The target was mitochondrial 5-demethoxyubiquinone hydroxylase.

Target sequence: MSCAGVAAAPCLWRLRPGARRSLSAYGRRISVRFRSSGMTLDNINRAAVDRIIRVDHAGEYGANRIYAGQMAVLGRTSVGPVIQKMWDQEKDHLKKFNELMVTFRVRPTVLMPLWNVLGFALGAGTALLGKEGAMACTVAVEESIAHHYNNQIRTLMEEDPEKYEELLQLIKKFRDEELEHHDIGLDHDAELAPAYAVLKSIIQAGCRVAIYLSERL

Starting binder sequence: YKKLIKIISIISLKLMVFIFKILLKIFKKINKKKGGKEDKKEREEMMENFKEVFKEAFKEQKKIIKLL

In silico complex, binder last:
């Protein structure tokens, strides 16, 4: 039920101070464009953006390592070009977050050496089960990343969608591309992998742990 | 902070060597069981590709540790 006629009664979700077009009461002075967009260091919640950029960079790095592991086993097979195409998009994602780290002076997670090893091992290990194993890994990981991106989108929309519009557009774009990889995995027999449901659950639990740690370290 | 980086770096290098040995053993075992004659050459090429890509991952690991 919508709360359209709230003027006659108090409404608990009333608009917060600083609604649209007001000058911010939180010390924001001017908006300067985020390099090629419009988000600036001075008009953002720096701690939240720092965490978002760090964990998303870690996630894209881990995905990159997973694809590297898959290519190490399956790169010279007929599925190799499919994996390479998805890996090339992940390289673009990682490049973008590397640029954001420079712009916003965000350090990478200290866990990078660990994600290099574990990502490669996961990608190579599942690829040793065949194309189906590699695609099941891709489906599991991309679903987890897409879910993570959706959580970030929700949080940024709730805080201030106009302030974070450029970051929101970027994350939405990357989320959609991860969902394409998810669908590619399903189209290439991911569900035929041995013990698919168990494999997917274990990988997704691992993704939840990795995201949790990367947000804090 | 520097102590944490050193600990993670040491653990990661040991883990990398351990995982490589395991994956290589599994890869060799799979190649033995699937010893079809025409597929043998392709699997040997896949094994060499695996070793090469692993060498690149090891170089990446050293680069990451140096940057941290």
């Amino acid at each position: 039920m919508s709360c359209a006629g709230v003027a006659a009664a108090p409404c608990l979700w009333r608009l917060r101070p600083g609604a649209r077009r007001s000058l911010s009461a939180y010390g924001r002075r001017i908006s300067v464009r985020f390099r090629s967009s419009g988000m600036t260091l001075d008009n953002i919640n720096r701690a939240a953006v720092d965490r978002i950029i760090r964990v998303d960079h870690a996630g894209e790095y881990g995905a990159n390592r997973i694809y590297a592991g898959q290519m190490a086993v399956l790169g010279r097979t007929s599925v190799g070009p499919v994996i390479q195409k998805m890996w090339d998009q992940e390289k673009d994602h990682l490049k973008k977050f590397n640029e954001l780290m420079v712009t916003f002076r965000v350090r990478p997670t200290v866990l990078m050496p660990l994600w290099n090893v574990l990502g490669f091992a996961l990608g190579a290990g599942t690829a040793l089960l065949g194309k189906e194993g590699a695609m099941a890994c891709t489906v599991a990981v991309e679903e987890s990343i897409a879910h993570h991106y959706n959580n970030q989108i929700r949080t940024l929309m709730e805080e201030d969608p106009e302030k974070y519009e450029e970051l929101l557009q970027l994350i939405k774009k990357f989320r959609d591309e991860e969902l394409e990889h998810h669908d590619i995995g399903l189209d290439h027999d991911a569900e035929l992998a041995p013990a698919y449901a168990v494999l997917k659950s274990i990988i997704q639990a691992g993704c939840r742990v990795a995201i949790y740690l990367s947000e804090r370290l | 902070y520097k102590k944490l980086i050193k600990i993670i770096s040491i653990i990661s290098l040991k883990l990398m060597v351990f995982i490589f040995k395991i994956l290589l053993k599994i890869f060799k075992k799979i190649n033995k069981k699937k010893g079809g004659k025409e597929d043998k050459k392709e699997r040997e090429e896949m094994m060499e590709n695996f070793k090469e890509v692993f060498k690149e991952a090891f170089k990446e690991q050293k680069k990451i540790i140096k940057l941290l």

All structures and binding effects described here were computed rather than measured, and may be mistaken.

## Round 1

Changing binder Phe27 to Glu was predicted to be deleterious. On the first helix, the ring had rested against target Val73 and Leu128, a greasy surface probably ill suited to a carboxylate. The variant could not be placed reliably, and the starting design remained the parent sequence.

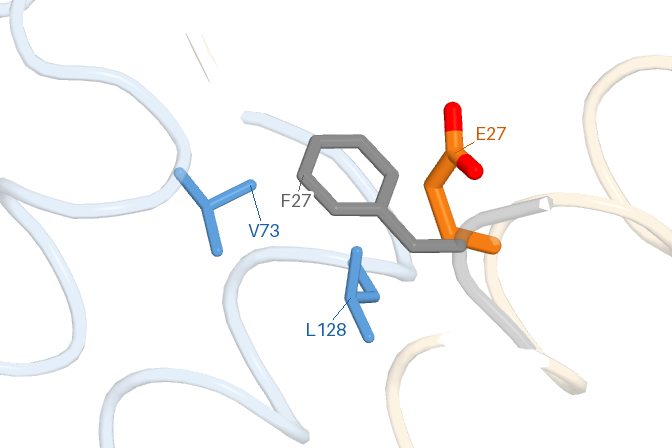
Phe27 to Glu near target Val73 and Leu128, with the old side chain gray, the new one orange and target residues blue. In every panel, a dashed line is a polar contact in that particular model; the text follows the consensus of the predictions, so the two can differ.

## Round 2

When binder Leu23 was changed to Asn, predicted affinity fell. Leucine had grazed target Ala121, Ala124, Gly125 and Leu128. Asparagine met only Leu128, which lost its contacts with binder Ile26 and Ile30. A short polar side chain seemed a poor cover for this nonpolar patch.

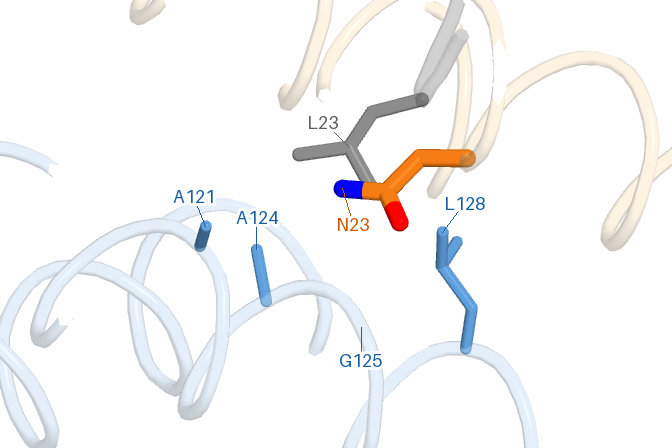
Leu23 to Asn beside target Ala121, Ala124, Gly125 and Leu128.

## Round 3

Gln61 to Val, in the binder's second helix, gave a large predicted loss. Glutamine had lain against target Pro113 and hydrogen-bonded to its backbone and to target Asn116. Valine's side chain cannot form such bonds, a likely cause, although no dependable arrangement emerged for the variant.

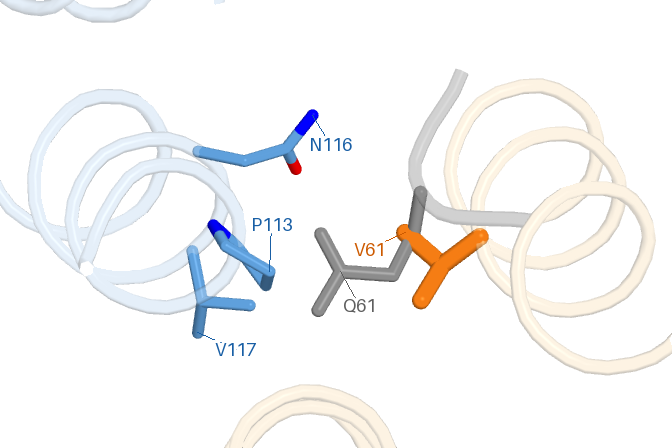
Gln61 to Val with target Pro113, Asn116 and Val117.

## Round 4

Together, binder Leu4 to Lys and Ile65 to Leu were predicted to be neutral. Position 4 brushed target Val110 either way, position 65 gave up a faint contact with target Pro113, and binder Ile5 picked up that proline. Both replaced positions appeared peripheral, and neither replacement was kept.

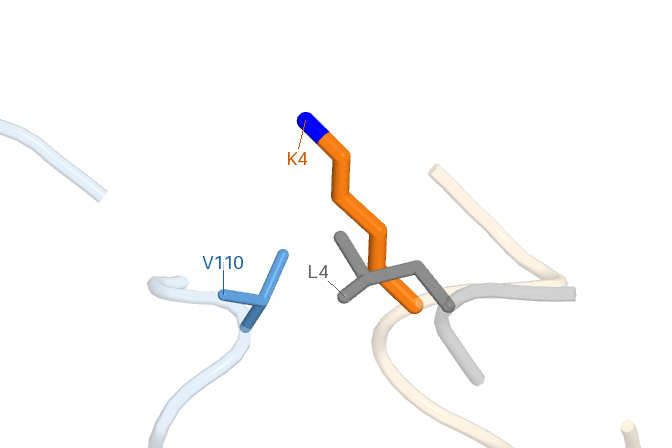
Leu4 to Lys near target Val110, with the old binder overlaid on the new pose.

## Round 5

Binder Ile30 to Arg scored above the parent sequence and was carried forward. Arginine preserved the packing against target Leu128 and added a hydrogen bond to its backbone, while binder Leu15 gained target Leu118. The long stem apparently stood in for isoleucine, leaving the polar tip free to bond.

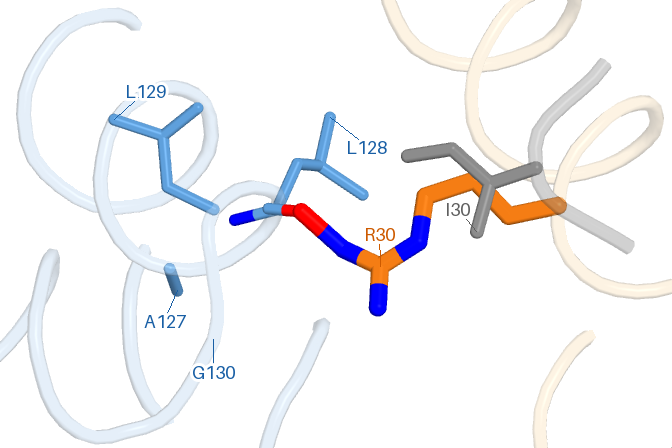
Ile30 to Arg beside target Ala127, Leu128, Leu129 and Gly130.

## Round 6

With binder Asn49 changed to Ile, predicted affinity fell sharply. Asparagine had hydrogen-bonded to the backbone of target Met71 and Ala72 and leaned on Arg76, whereas isoleucine merely skimmed Ala72. Binder Ile26, Phe27 and Arg30 also lost their packing with target Leu128, suggesting that the amide helped seat the whole binder.

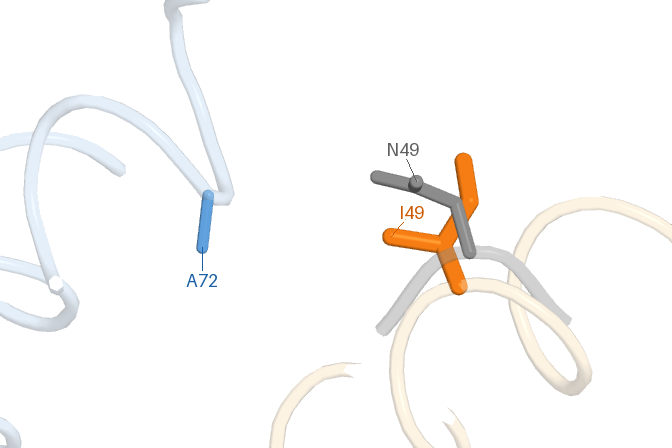
Asn49 to Ile near target Ala72, with the old binder overlaid on the new pose.

## Round 7

Binder Gln61 to Val, now tried alongside Arg30, was again computed to be strongly unfavorable. Its placement remained uncertain, and Arg30 evidently could not offset the removal of glutamine's hydrogen bonds to target Pro113 and Asn116.

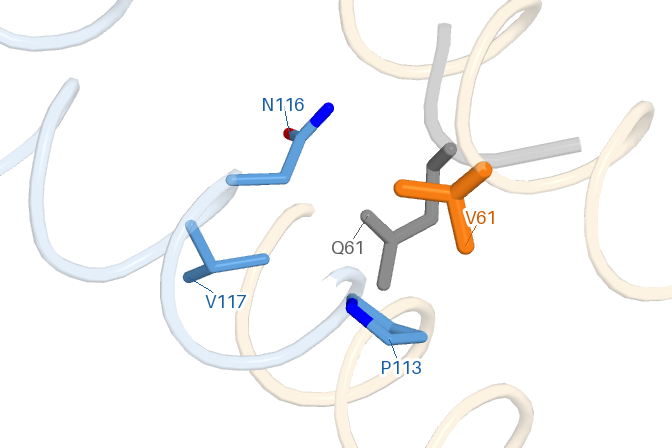
Gln61 to Val among target Pro113, Asn116 and Val117.

## Round 8

Combining binder Ile8 to Phe with Asn49 to Asp produced a predicted loss. Phenylalanine retained target Val110 and Leu111 but not Pro113. Aspartate formed a salt bridge with target Arg76 but, lacking the amide's donor group, gave up the backbone bonds to Met71 and Ala72. Either replacement could have been responsible.

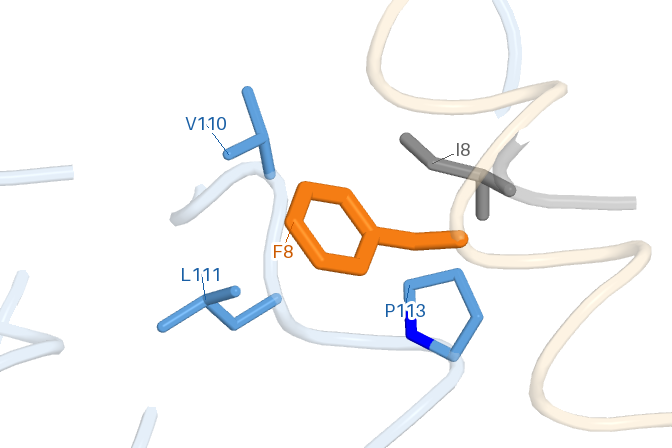
Ile8 to Phe near target Val110, Leu111 and Pro113, with the old binder superimposed.

## Round 9

Binder Gln61 to Thr scored far below the parent sequence. No trustworthy pose was obtained, but threonine, though polar, was probably too short to reproduce glutamine's bonds to target Pro113 and Asn116.

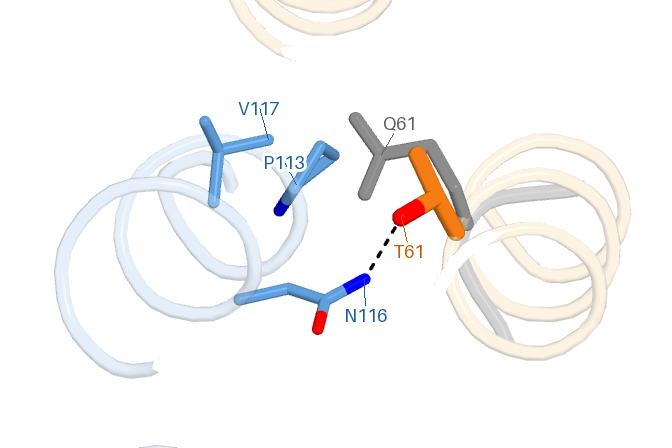
Gln61 to Thr with target Pro113, Asn116 and Val117.

## Round 10

The replacement of binder Ile64 by Arg was computed to be unfavorable. Isoleucine had nestled among target Tyr61, Met112, Pro113 and Asn116, while arginine only brushed Tyr61 and Asn116. This site seemed to prefer a compact hydrophobic group to a flexible, charged one.

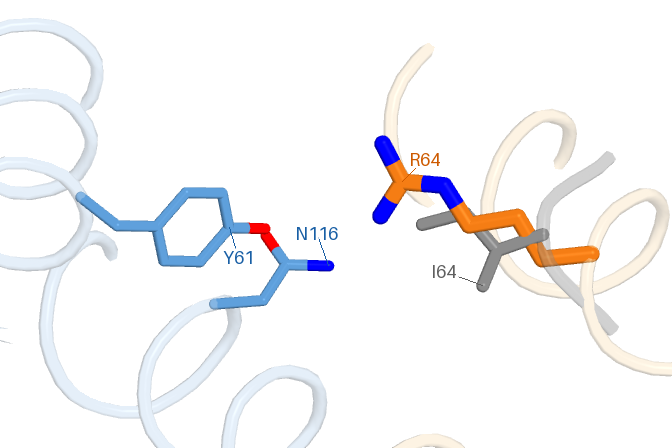
Ile64 to Arg near target Tyr61 and Asn116, with the old binder superimposed.

## Round 11

Binder Ala57 to Gln with Leu68 to Gln brought a predicted gain, and both entered the parent sequence. Alanine had bonded to target Asn116 through its own backbone. Gln57 bonded to both the side chain and backbone of Asn116 and still touched target Phe120. At the binder's end, Gln68 kept target Pro113 but released Val110. The richer bonding was a plausible cause, though neither replacement was tested alone.

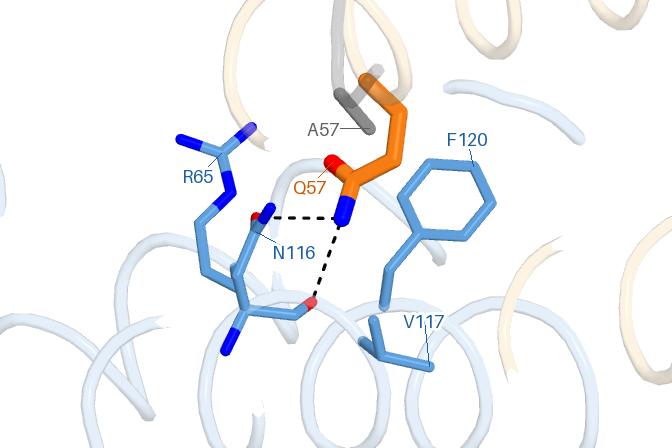
Ala57 to Gln beside target Arg65, Asn116, Val117 and Phe120.

## Round 12

Binder Arg30 to Trp was predicted to be highly deleterious. Tryptophan scarcely reached target Leu128 and made no bond to its backbone, and binder Gln57 lost its bond to the backbone of target Asn116. A rigid ring was apparently no substitute for a slimmer aliphatic chain.

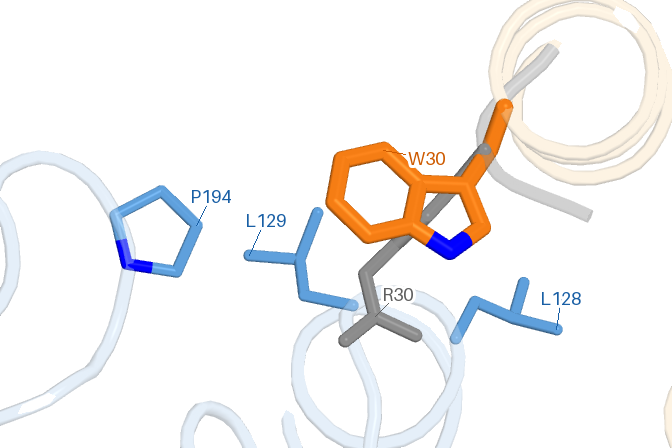
Arg30 to Trp near target Leu128, Leu129 and Pro194, with the old binder superimposed.

## Round 13

After binder Ile8 to Arg and Glu60 to Asp, predicted affinity fell steeply. Arginine kept target Pro113 but left the hydrophobic Val110 and Leu111, and the shorter aspartate lost the hydrogen bond to target Tyr61. The whole binder also shifted, and the loss could not be assigned to either replacement.

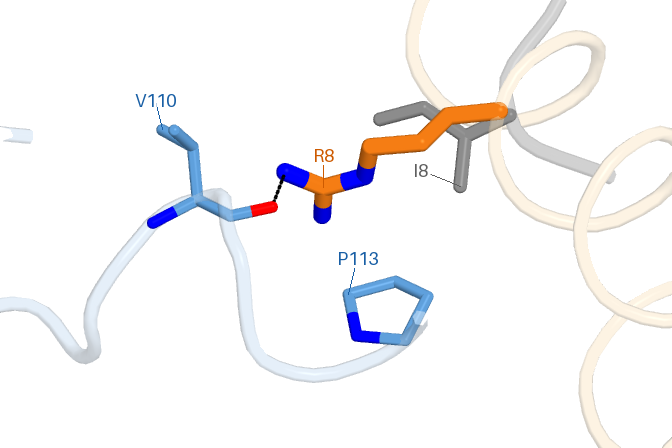
Ile8 to Arg near target Val110 and Pro113, with the old binder superimposed.

## Round 14

Binder Gln57 to Phe scored below the parent sequence. The ring lay against target Asn116 and Phe120 but could not hydrogen-bond to Asn116, which suggested that the amide offered something packing alone did not.

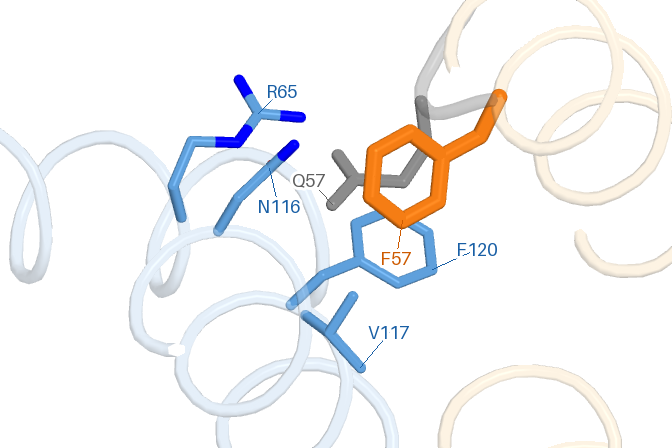
Gln57 to Phe beside target Arg65, Asn116, Val117 and Phe120.

## Round 15

Binder Phe27 to Asn and Gln61 to Lys were jointly computed to be unfavorable. Asn27 lost hold of target Val73 and Leu128. Lys61 still bonded to the backbone of target Pro113 and met Val117, but no longer bonded to Asn116. Lysine's reach may explain why the loss was milder than with valine or threonine, although the paired effects could not be separated.

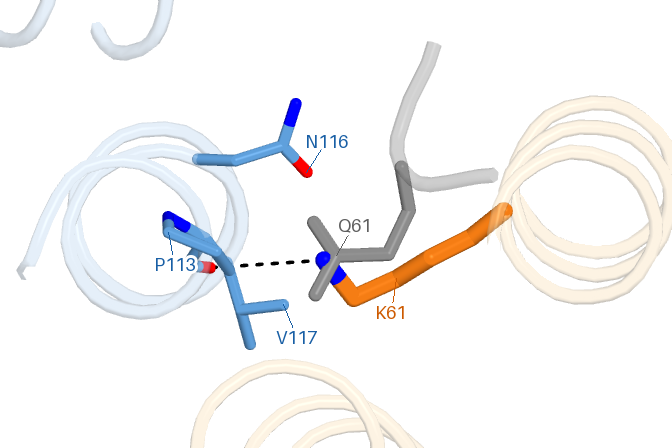
Gln61 to Lys with target Pro113, Asn116 and Val117.

## Round 16

Binder Leu23 to Arg left predicted affinity about unchanged and was not kept. The side chain traded target Ala124 for Phe120, perhaps using its long nonpolar stem. Gains elsewhere, such as binder Phe20 meeting target Phe120, seemed to balance losses, such as binder Phe27 leaving target Leu128.

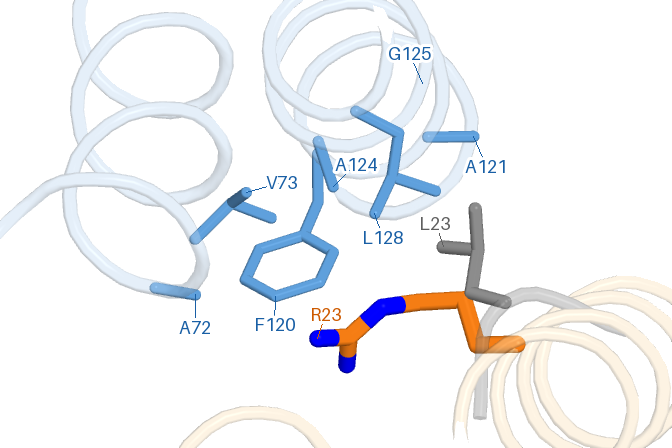
Leu23 to Arg among target Ala72, Val73, Phe120, Ala121, Ala124, Gly125 and Leu128.

## Round 17

When binder Leu23 was changed to Phe, predicted affinity rose, and the replacement was retained. In the parent sequence, leucine had rested only on target Ala124, whereas the ring spanned Ala121, Ala124, Gly125 and Leu128. Alanine and glycine leave a shallow hollow on a helix, which the broad ring probably filled better. Binder Arg30 lost its packing with target Leu128 but kept its hydrogen bond.

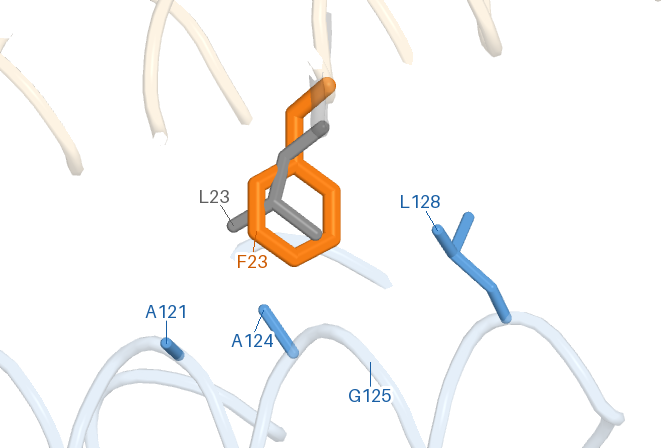
Leu23 to Phe beside target Ala121, Ala124, Gly125 and Leu128.

## The resulting design

The best design carried Leu23 to Phe, Ile30 to Arg, Ala57 to Gln and Leu68 to Gln. It scored far above the starting design, and its interface was predicted with confidence.

Final binder sequence: YKKLIKIISIISLKLMVFIFKIFLKIFKKRNKKKGGKEDKKEREEMMENFKEVFKEQFKEQKKIIKLQ

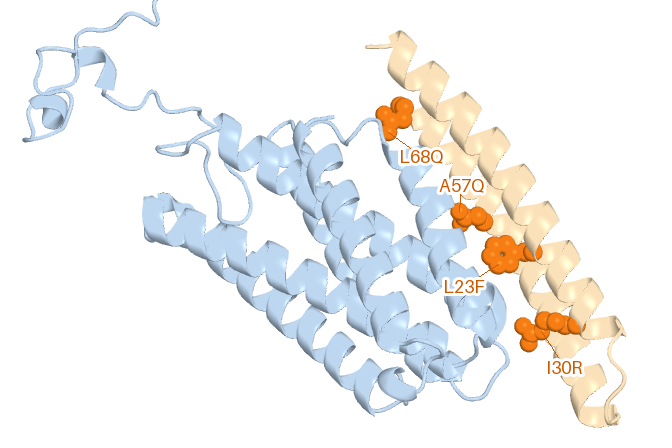
The final complex, with the target pale blue, the binder pale orange and the replaced side chains as orange spheres.

The predictions favored a largely hydrophobic first helix, with binder Ile8 against target Val110, Leu111 and Pro113, an aromatic ring at binder position 23 over target Ala121, Ala124 and Gly125, and binder Phe27 against target Leu128. At position 30 they preferred arginine, which reached that leucine's backbone.

On the second helix they favored hydrogen-bonding groups of suitable length: binder Asn49 for the backbone of target Met71 and Ala72, binder Gln57 for target Asn116, and binder Gln61 for target Pro113 and Asn116. Binder Ile64 supplied compact nonpolar packing nearby. Binder Phe50, Val53 and Phe54 covered target Phe120, but were never varied.

The predictions argued most strongly against short, branched side chains at binder positions 49 and 61 and tryptophan at 30. They also disfavored asparagine at 23, glutamate at 27, phenylalanine in place of Gln57, arginine at 64, and especially the pairing of Arg8 with Asp60.